# Reading nanobody swaps against DnaK

The target is the molecular chaperone DnaK, possibly just one domain of it: MADSDRVRELLHAEDAATRRLIATLSSDIKDLSAAREGDNSDDEHDPEGSTLAFERSQADTLLRQSEERLIAIAEAEQRLERGTFGICTLCGNPIPEVRLEIRPYAPTCVACAS

The starting nanobody, numbered sequentially rather than by an antibody scheme: QVQLQESGGGLVQAGGSLRLSCAASGYTDSINAMGWYRQAPGKEREFVAAIDSDGRTIYADSVKGRFTISRDNAKNTVYLQMNSLKPEDTAVYYCAAVTVDSPSEQYWGQGTQVTVSS

The predicted pose of the binder on its target:
């Protein structure tokens, strides 16, 4: 079983990586939006306009997923402070160590995960 | 039920390489994640590396850059490629797995000895 110090390190590393990704995605979305405004894409057969819209949609999805991960990390930190880290919030059974090494922010065992 | 069998351990000189294998049998379609742990004499078991069904990998800091975990889904086998081995890597290496069918359980192999001589 991972000790509390290792879990804090895993959560801090995940938080930092996620915040860097959010910053990159936010900048990409701003750049893609600026490119579309200058493209004058009234032409429905403009492949560059279609490509930019698709790239923005992908970036928006990743940004939303990254923001949700920050919330999950904050919640995992609270469970660590309360002494309930590593216990599935739905079934109450222990979450296996391998799962928590890979996803330290996970609130549930794999069977209870959506 | 899943059974895990490690292989590939042995004696190697410092700086050398070994590749460990962990073959899974039984109800292997339900495996969600697999990993490696190690235990040196007189020490607590420690995490080494893991890989999940999505291909996400994680490594202990002490092995990053030297060890690589990989999986062959066709053979239900996970591998640990260990390069630039050090005497401090000497331990019994254990394979572990988590399944969807028994999501609170972590399955363990019997272990394989790795010995790194100076």
């Amino acid at each position: 079983m991972a000790d509390s110090d290792r879990v804090r390190e895993l959560l801090h590393a995940e938080d930092a990586a996620t915040r860097r990704l959010i910053a990159t995605l936010s900048s990409d979305i701003k750049d893609l939006s600026a490119a579309r405004e200058g493209d004058n894409s009234d032409d429905e057969h403009d492949p560059e306009g279609s490509t930019l819209a698709f790239e923005r949609s992908q970036a928006d999805t990743l940004l939303r997923q990254s923001e949700e991960r920050l919330i999950a990390i904050a919640e995992a930190e609270q469970r660590l402070e309360r002494g309930t880290f590593g216990i599935c919030t739905l079934c109450g059974n222990p979450i296996p160590e391998v799962r928590l090494e890979i996803r330290p922010y996970a609130p549930t065992c794999v069977a209870c995960a959506s | 039920q899943v059974q895990l069998q490690e292989s590939g351990g042995g004696l190697v000189q410092a700086g050398g390489s070994l590749r460990l294998s962990c073959a899974a049998s039984g109800y292997t379609d339900s495996i969600n994640a697999m990993g490696w742990y190690r235990q040196a004499p007189g020490k607590e078991r420690e995490f080494v590396a893991a890989i999940d069904s999505d291909g996400r990998t994680i490594y202990a800091d002490s092995v990053k850059g030297r060890f690589t975990i990989s999986r062959d889904n066709a053979k239900n086998t996970v591998y640990l490629q260990m390069n630039s081995l050090k005497p401090e890597d000497t331990a019994v290496y254990y394979c572990a797995a988590v399944t969807v069918d028994s999501p609170s359980e972590q399955y363990w192999g019997q272990g394989t000895q790795v010995t790194v001589s100076s």

All structures and outcomes here are computed predictions, and none has been tested at the bench.

## 1. R56P, I58E, Q106A

In the binder's CDR2, R56 forms a salt bridge with target E14 and a hydrogen bond to the backbone of target I102, whose side chain both R56 and I58 touch. Q106 in CDR3 hydrogen-bonds to the backbone of target E97 and V98.

Predicted recognition is poorer, so the starting design remains the reference. No reliable pose emerges. Proline and alanine cannot make those side-chain bonds, a plausible cost, though no single swap can be blamed.

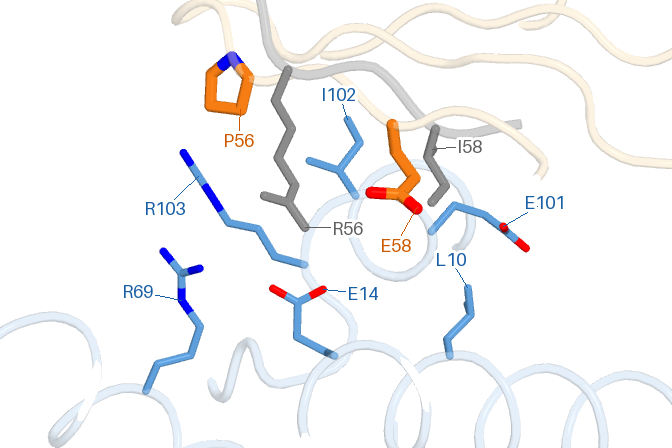
R56P and I58E near target E14, E101 and I102, with old side chains gray, new ones orange and target residues blue. Dashes in these pictures mark polar contacts in a single prediction; a bond that most other predictions lack is treated as absent in the text.

## 2. N32I, A33D, D54T

In CDR1, N32 rests on target V110, while A33 only grazes target V98 and I102. D54 in CDR2 pairs with target R103.

Predicted affinity increases, and this variant becomes the reference. I32 keeps the V110 contact and D33 packs against I102. T54 gives up the salt bridge, and framework Y37 loses its packing on target V98. Isoleucine probably suits a hydrophobic valine better than asparagine does, but the credit is shared.

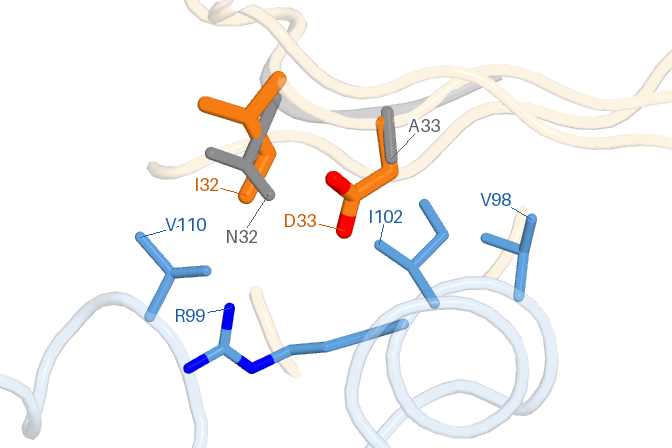
A33D and N32I beside target V98, I102 and V110.

## 3. S104V, Q106Y

In the reference, both CDR3 residues hydrogen-bond to the target backbone: S104 at P94, and Q106 at E97 and V98.

This binder is predicted to stick far worse, and it has no dependable pose. Valine lacks a hydroxyl and tyrosine cannot mimic glutamine's amide, so lost backbone bonds are a likely cause.

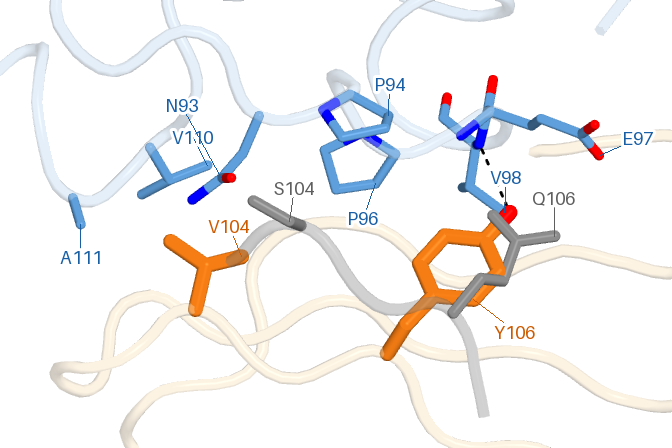
Q106Y and S104V near target P94, E97 and V98.

## 4. D33S, D52N

Both binder aspartates lie against target I102, and D52 in CDR2 also forms a salt bridge with target R103.

Modelled binding is severely impaired, and the docking is uncertain. Asparagine keeps aspartate's shape without its charge, which points to the R103 bridge, although position 33 loses a charge too.

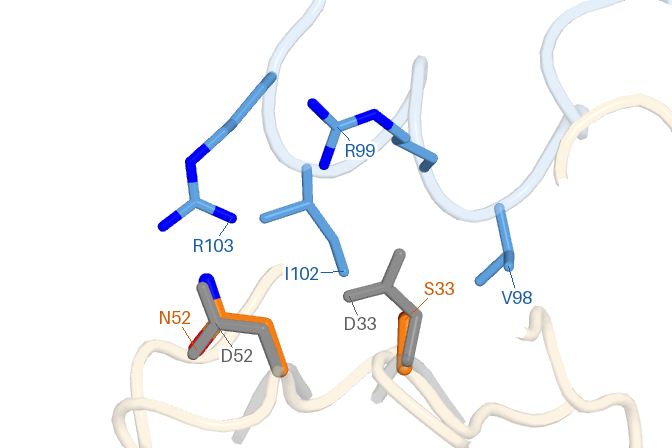
D52N and D33S, overlaid on the reference pose, by target I102 and R103.

## 5. T54W, P103K, E105L

The binder's P103 in CDR3 sits against target C109 and A111. T54 only brushes target R103, as E105 does target P96.

With these swaps in the reference, predicted binding weakens. K103 finds no steady partner, while W54 and L105 remain peripheral. Elsewhere, D33 gains a bridge to target R103, Y37 meets target V98 and I58 meets target E101. These gains apparently fail to offset the lost proline packing.

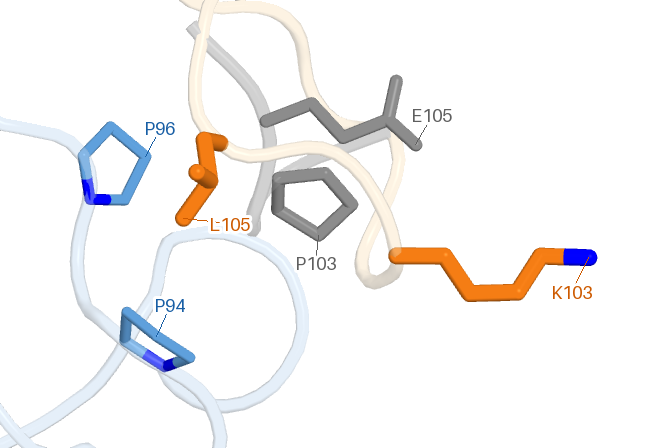
P103K and E105L near target P94 and P96, with the reference overlaid on the new pose.

## 6. D33R, P103D

Binder D33 contacts target I102, and binder P103 covers target C109 and A111.

Should these swaps be made, recognition is expected to deteriorate sharply. The complex has no trustworthy arrangement. Arginine may be repelled by nearby target R99 and R103, and aspartate would put a charge on a largely nonpolar patch.

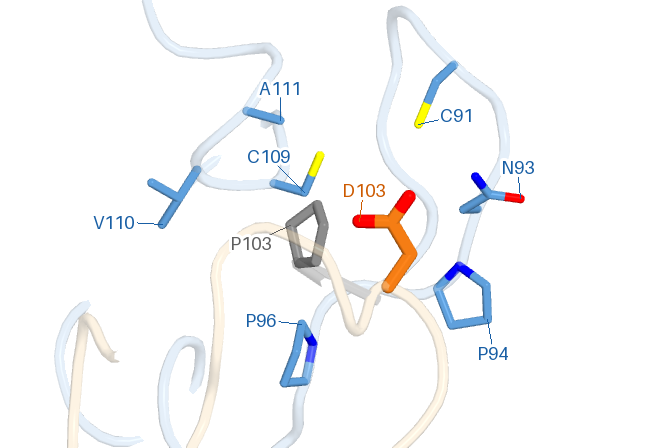
P103D, overlaid on the reference pose, by target C109, V110 and A111.

## 7. D33Y, D52R, V98I

D33 and D52 flank target I102, with D52 bridging to target R103. The binder's own V98, in CDR3, touches target P96 and V98.

Predicted recognition is much poorer, with no credible pose. R52 would face another arginine, and the two other enlarged side chains may add crowding.

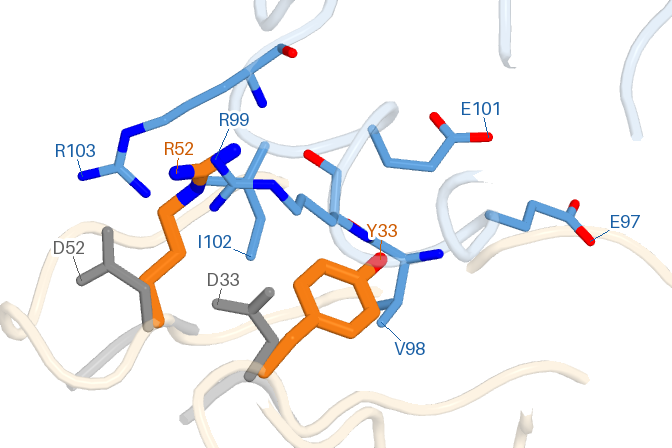
D52R and D33Y, overlaid on the reference pose, near target V98, I102 and R103.

## 8. I32Y, D33A, T54N

Binder I32 leans on target V110 and D33 on target I102, while T54 hardly reaches target R103.

Computed affinity decreases steeply, and the binder's placement is unresolved. The starting design already docks with alanine at 33, so tyrosine's bulk at 32 is a reasonable suspect, though an unproven one.

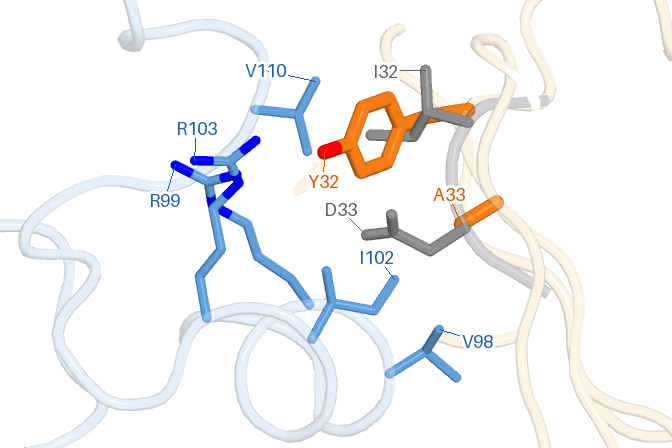
D33A and I32Y near target V98, I102 and V110.

## 9. I32L, D52K

I32 is CDR1's contact with target V110, and D52 supplies the negative charge opposite target R103.

This variant is predicted to hold the target far worse than the reference does, and it settles into no clear pose. Leucine is a mild swap, so the charge reversal at 52 is the likelier cause.

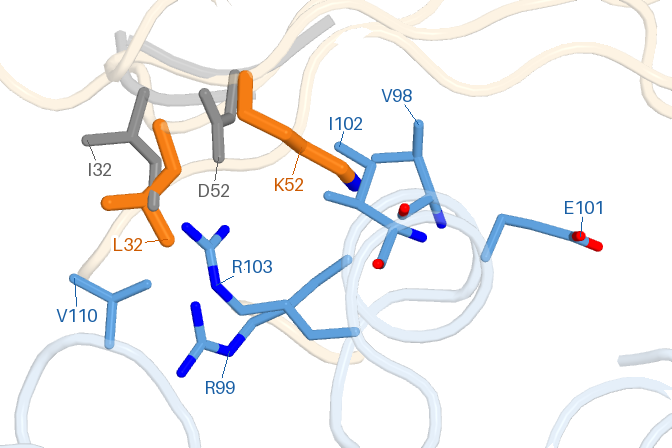
D52K and I32L, overlaid on the reference pose, by target I102, R103 and V110.

## 10. P103W

The binder's proline fits against C109 and A111 in a target loop.

Predicted binding is impaired, and no convincing pose is found. Since this swap stands alone, hydrophobicity is evidently not enough here. The site may need proline's compact ring or its restraint on CDR3.

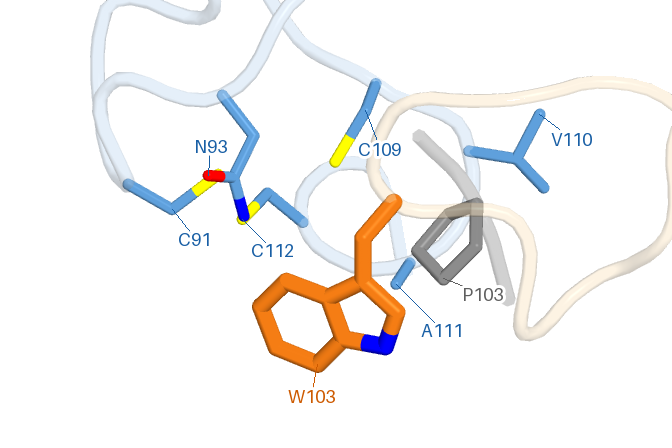
P103W beside target C109, V110 and A111.

## 11. I32L, R56K, I58R

I32 touches target V110. R56 bridges to target E14 and bonds to the backbone of target I102, against which I58 packs.

Modelled binding is essentially unchanged, and the reference stays. L32 still touches V110, supporting the suspicion of D52K in variant 9. K56 keeps the E14 bridge but loses the backbone bond. R58 leaves I102, adding its own E14 bridge and a bond to the backbone of target E101. Gains and losses may cancel.

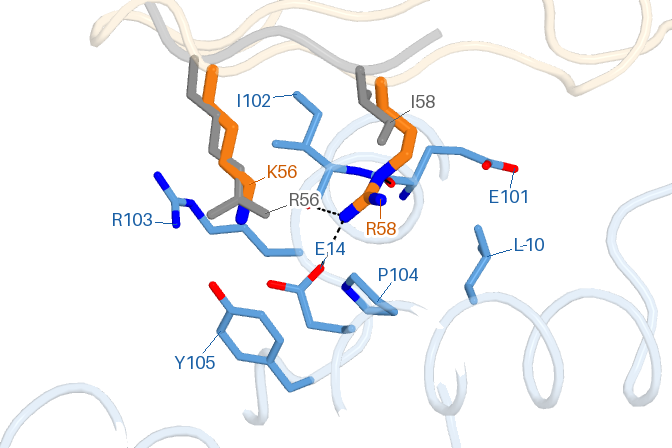
R56K and I58R near target E14, E101 and I102.

## 12. M34Y, G35Y, D52V

M34 and G35 in CDR1 have only glancing contact with target V98. D52 pairs with target R103.

Recognition is expected to deteriorate badly, and the pose is indeterminate. Valine removes the bridge, and two tyrosines in this tightly packed part of a nanobody could also strain its fold.

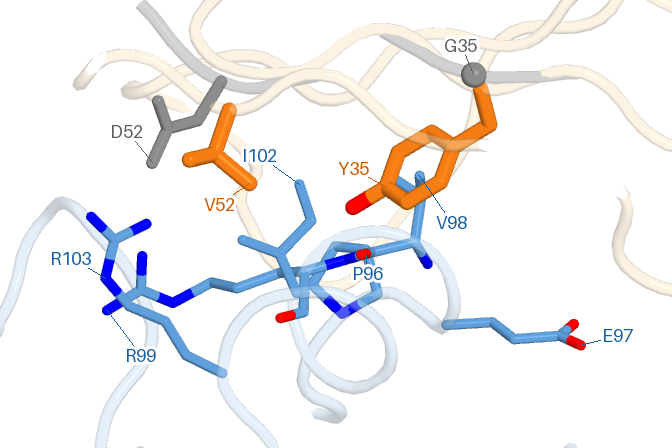
D52V and G35Y, overlaid on the reference pose, near target V98, I102 and R103.

## 13. D33P, D52E

Both binder aspartates touch target I102, and D52 also holds target R103 through a salt bridge.

Predicted recognition is better, making this the new reference. P33 packs on V98 and R99 in the target helix. E52 retains the bridge and the I102 contact, and now packs along R103 too. Binder V100 gains target A111, while binder A50 loses I102 and the two V98 residues part. A longer acid and a more rigid CDR1 could both contribute.

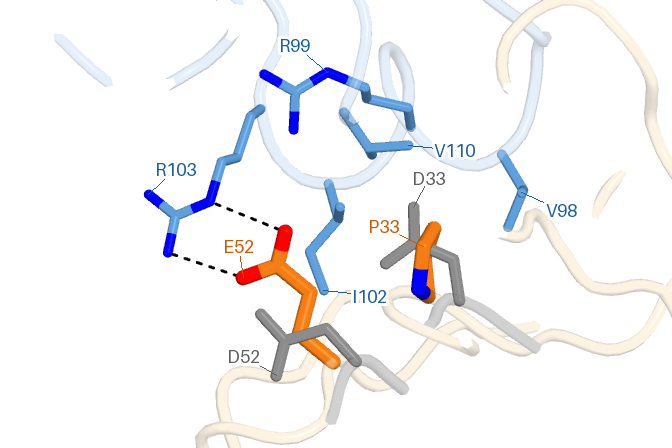
D52E and D33P against target V98, R99, I102 and R103.

## 14. I51F, S104N

I51 in CDR2 barely reaches target I102, and S104 rests on target P94.

Predicted affinity falls far below the reference, with no well-defined complex. The contacts explain little here. Position 51 usually faces the nanobody core, where phenylalanine may not fit, or 104 may need to stay small.

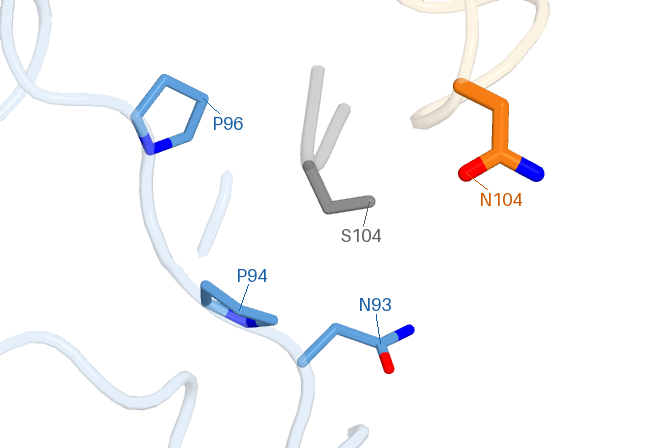
S104N, overlaid on the reference pose, near target N93, P94 and P96.

## 15. P103K

Binder P103 still lies against target C109 and A111.

The lysine variant is predicted to stick far worse than the reference. K103 merely skims target N93. Binder V100 loses target A111 and R56 loses its backbone bond to target I102, although A50 regains contact with I102. The proline seems to help seat the wider interface.

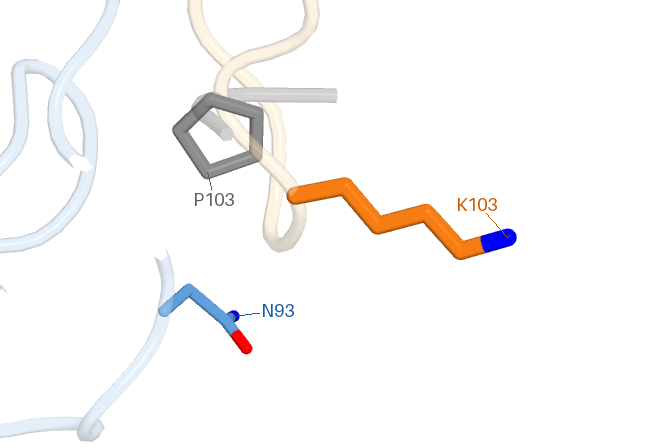
P103K near target N93, with the reference overlaid on the new pose.

## 16. I58K

I58 in CDR2 makes a hydrophobic contact with target I102.

Predicted binding is improved, and the swap joins the reference. K58 keeps that contact and adds a hydrogen bond to the backbone of target E101. Lysine probably does both jobs, packing with its carbon chain while its amine reaches a carbonyl. R58 in variant 11 makes a similar bond but gives up I102.

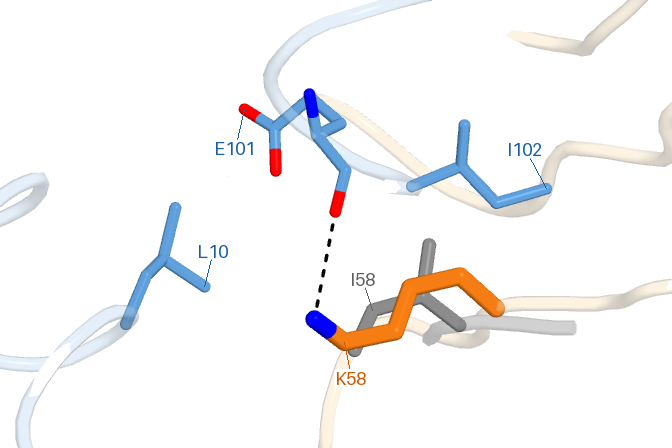
I58K beside target L10, E101 and I102.

## 17. P33G, A50V

P33 packs against target V98 and R99. In this reference, A50 in CDR2 again touches target I102.

With both swaps introduced, computed binding weakens greatly and the pose becomes unreliable. Glycine sacrifices packing and rigidity, while valine may be too large for the space beside I102.

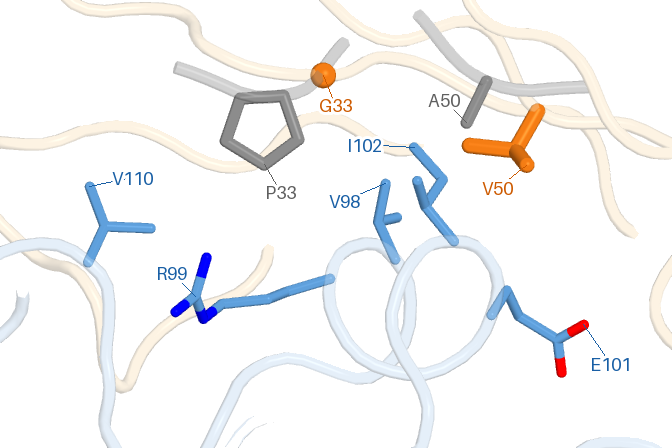
P33G and A50V near target V98, R99 and I102.

## 18. I32K, P33Y, E52M

I32 contacts target V110, P33 contacts target V98 and R99, and E52 lies along target I102 and R103, bridging to the latter.

Recognition is expected to deteriorate markedly, with no firm pose. A charge beside valine, a bulky ring against the helix and a lost salt bridge could each be responsible.

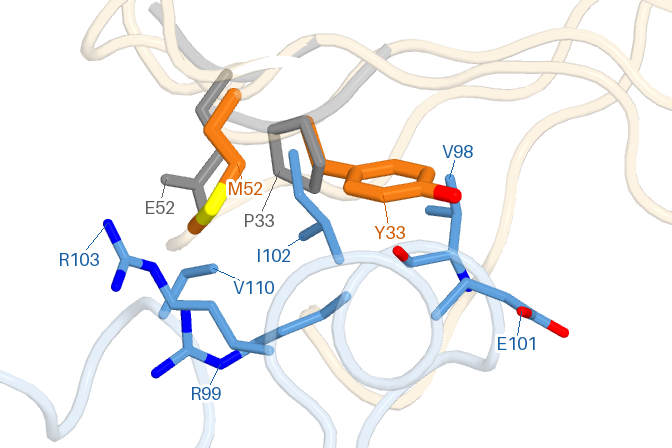
P33Y and E52M, overlaid on the reference pose, near target V98, R99 and R103.

## What the predictions favor

The best design is variant 16, carrying N32I, A33P, D52E, D54T and I58K. It is predicted to bind far better than the start, although its modelled interface is only moderately confident.

Its sequence: QVQLQESGGGLVQAGGSLRLSCAASGYTDSIIPMGWYRQAPGKEREFVAAIESTGRTKYADSVKGRFTISRDNAKNTVYLQMNSLKPEDTAVYYCAAVTVDSPSEQYWGQGTQVTVSS

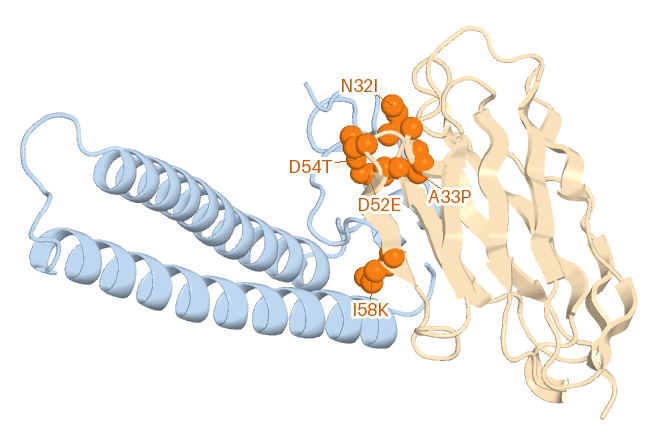
The final complex, with the target pale blue, the binder pale orange and side chains that differ from the start as orange spheres.

The predictions favor a binder that wraps the target helix from E97 to I102 and grips the loops on either side. Target I102 is the hub, surrounded by binder A50, E52, R56 and K58. Keep an acid at 52 opposite target R103: every neutral or positive replacement fares much worse, though each comes with other swaps. Long, positive side chains suit 56 and 58, where they can reach target E14 and the backbone of E101 and I102.

The nonpolar patches favor compact partners: isoleucine or leucine at 32 for target V110, proline at 33 for target V98 and R99, and proline at 103 for target C109 and A111. Retain the small S104 by target P94 and the backbone bonds from Q106, along with framework Y37 and F47 against the helix.

The clearest swaps to avoid are lysine and tryptophan at binder position 103, each unfavorable on its own. Combined swaps also argue, less directly, against aromatic rings at 32 to 35 and against removing the negative charge at 52.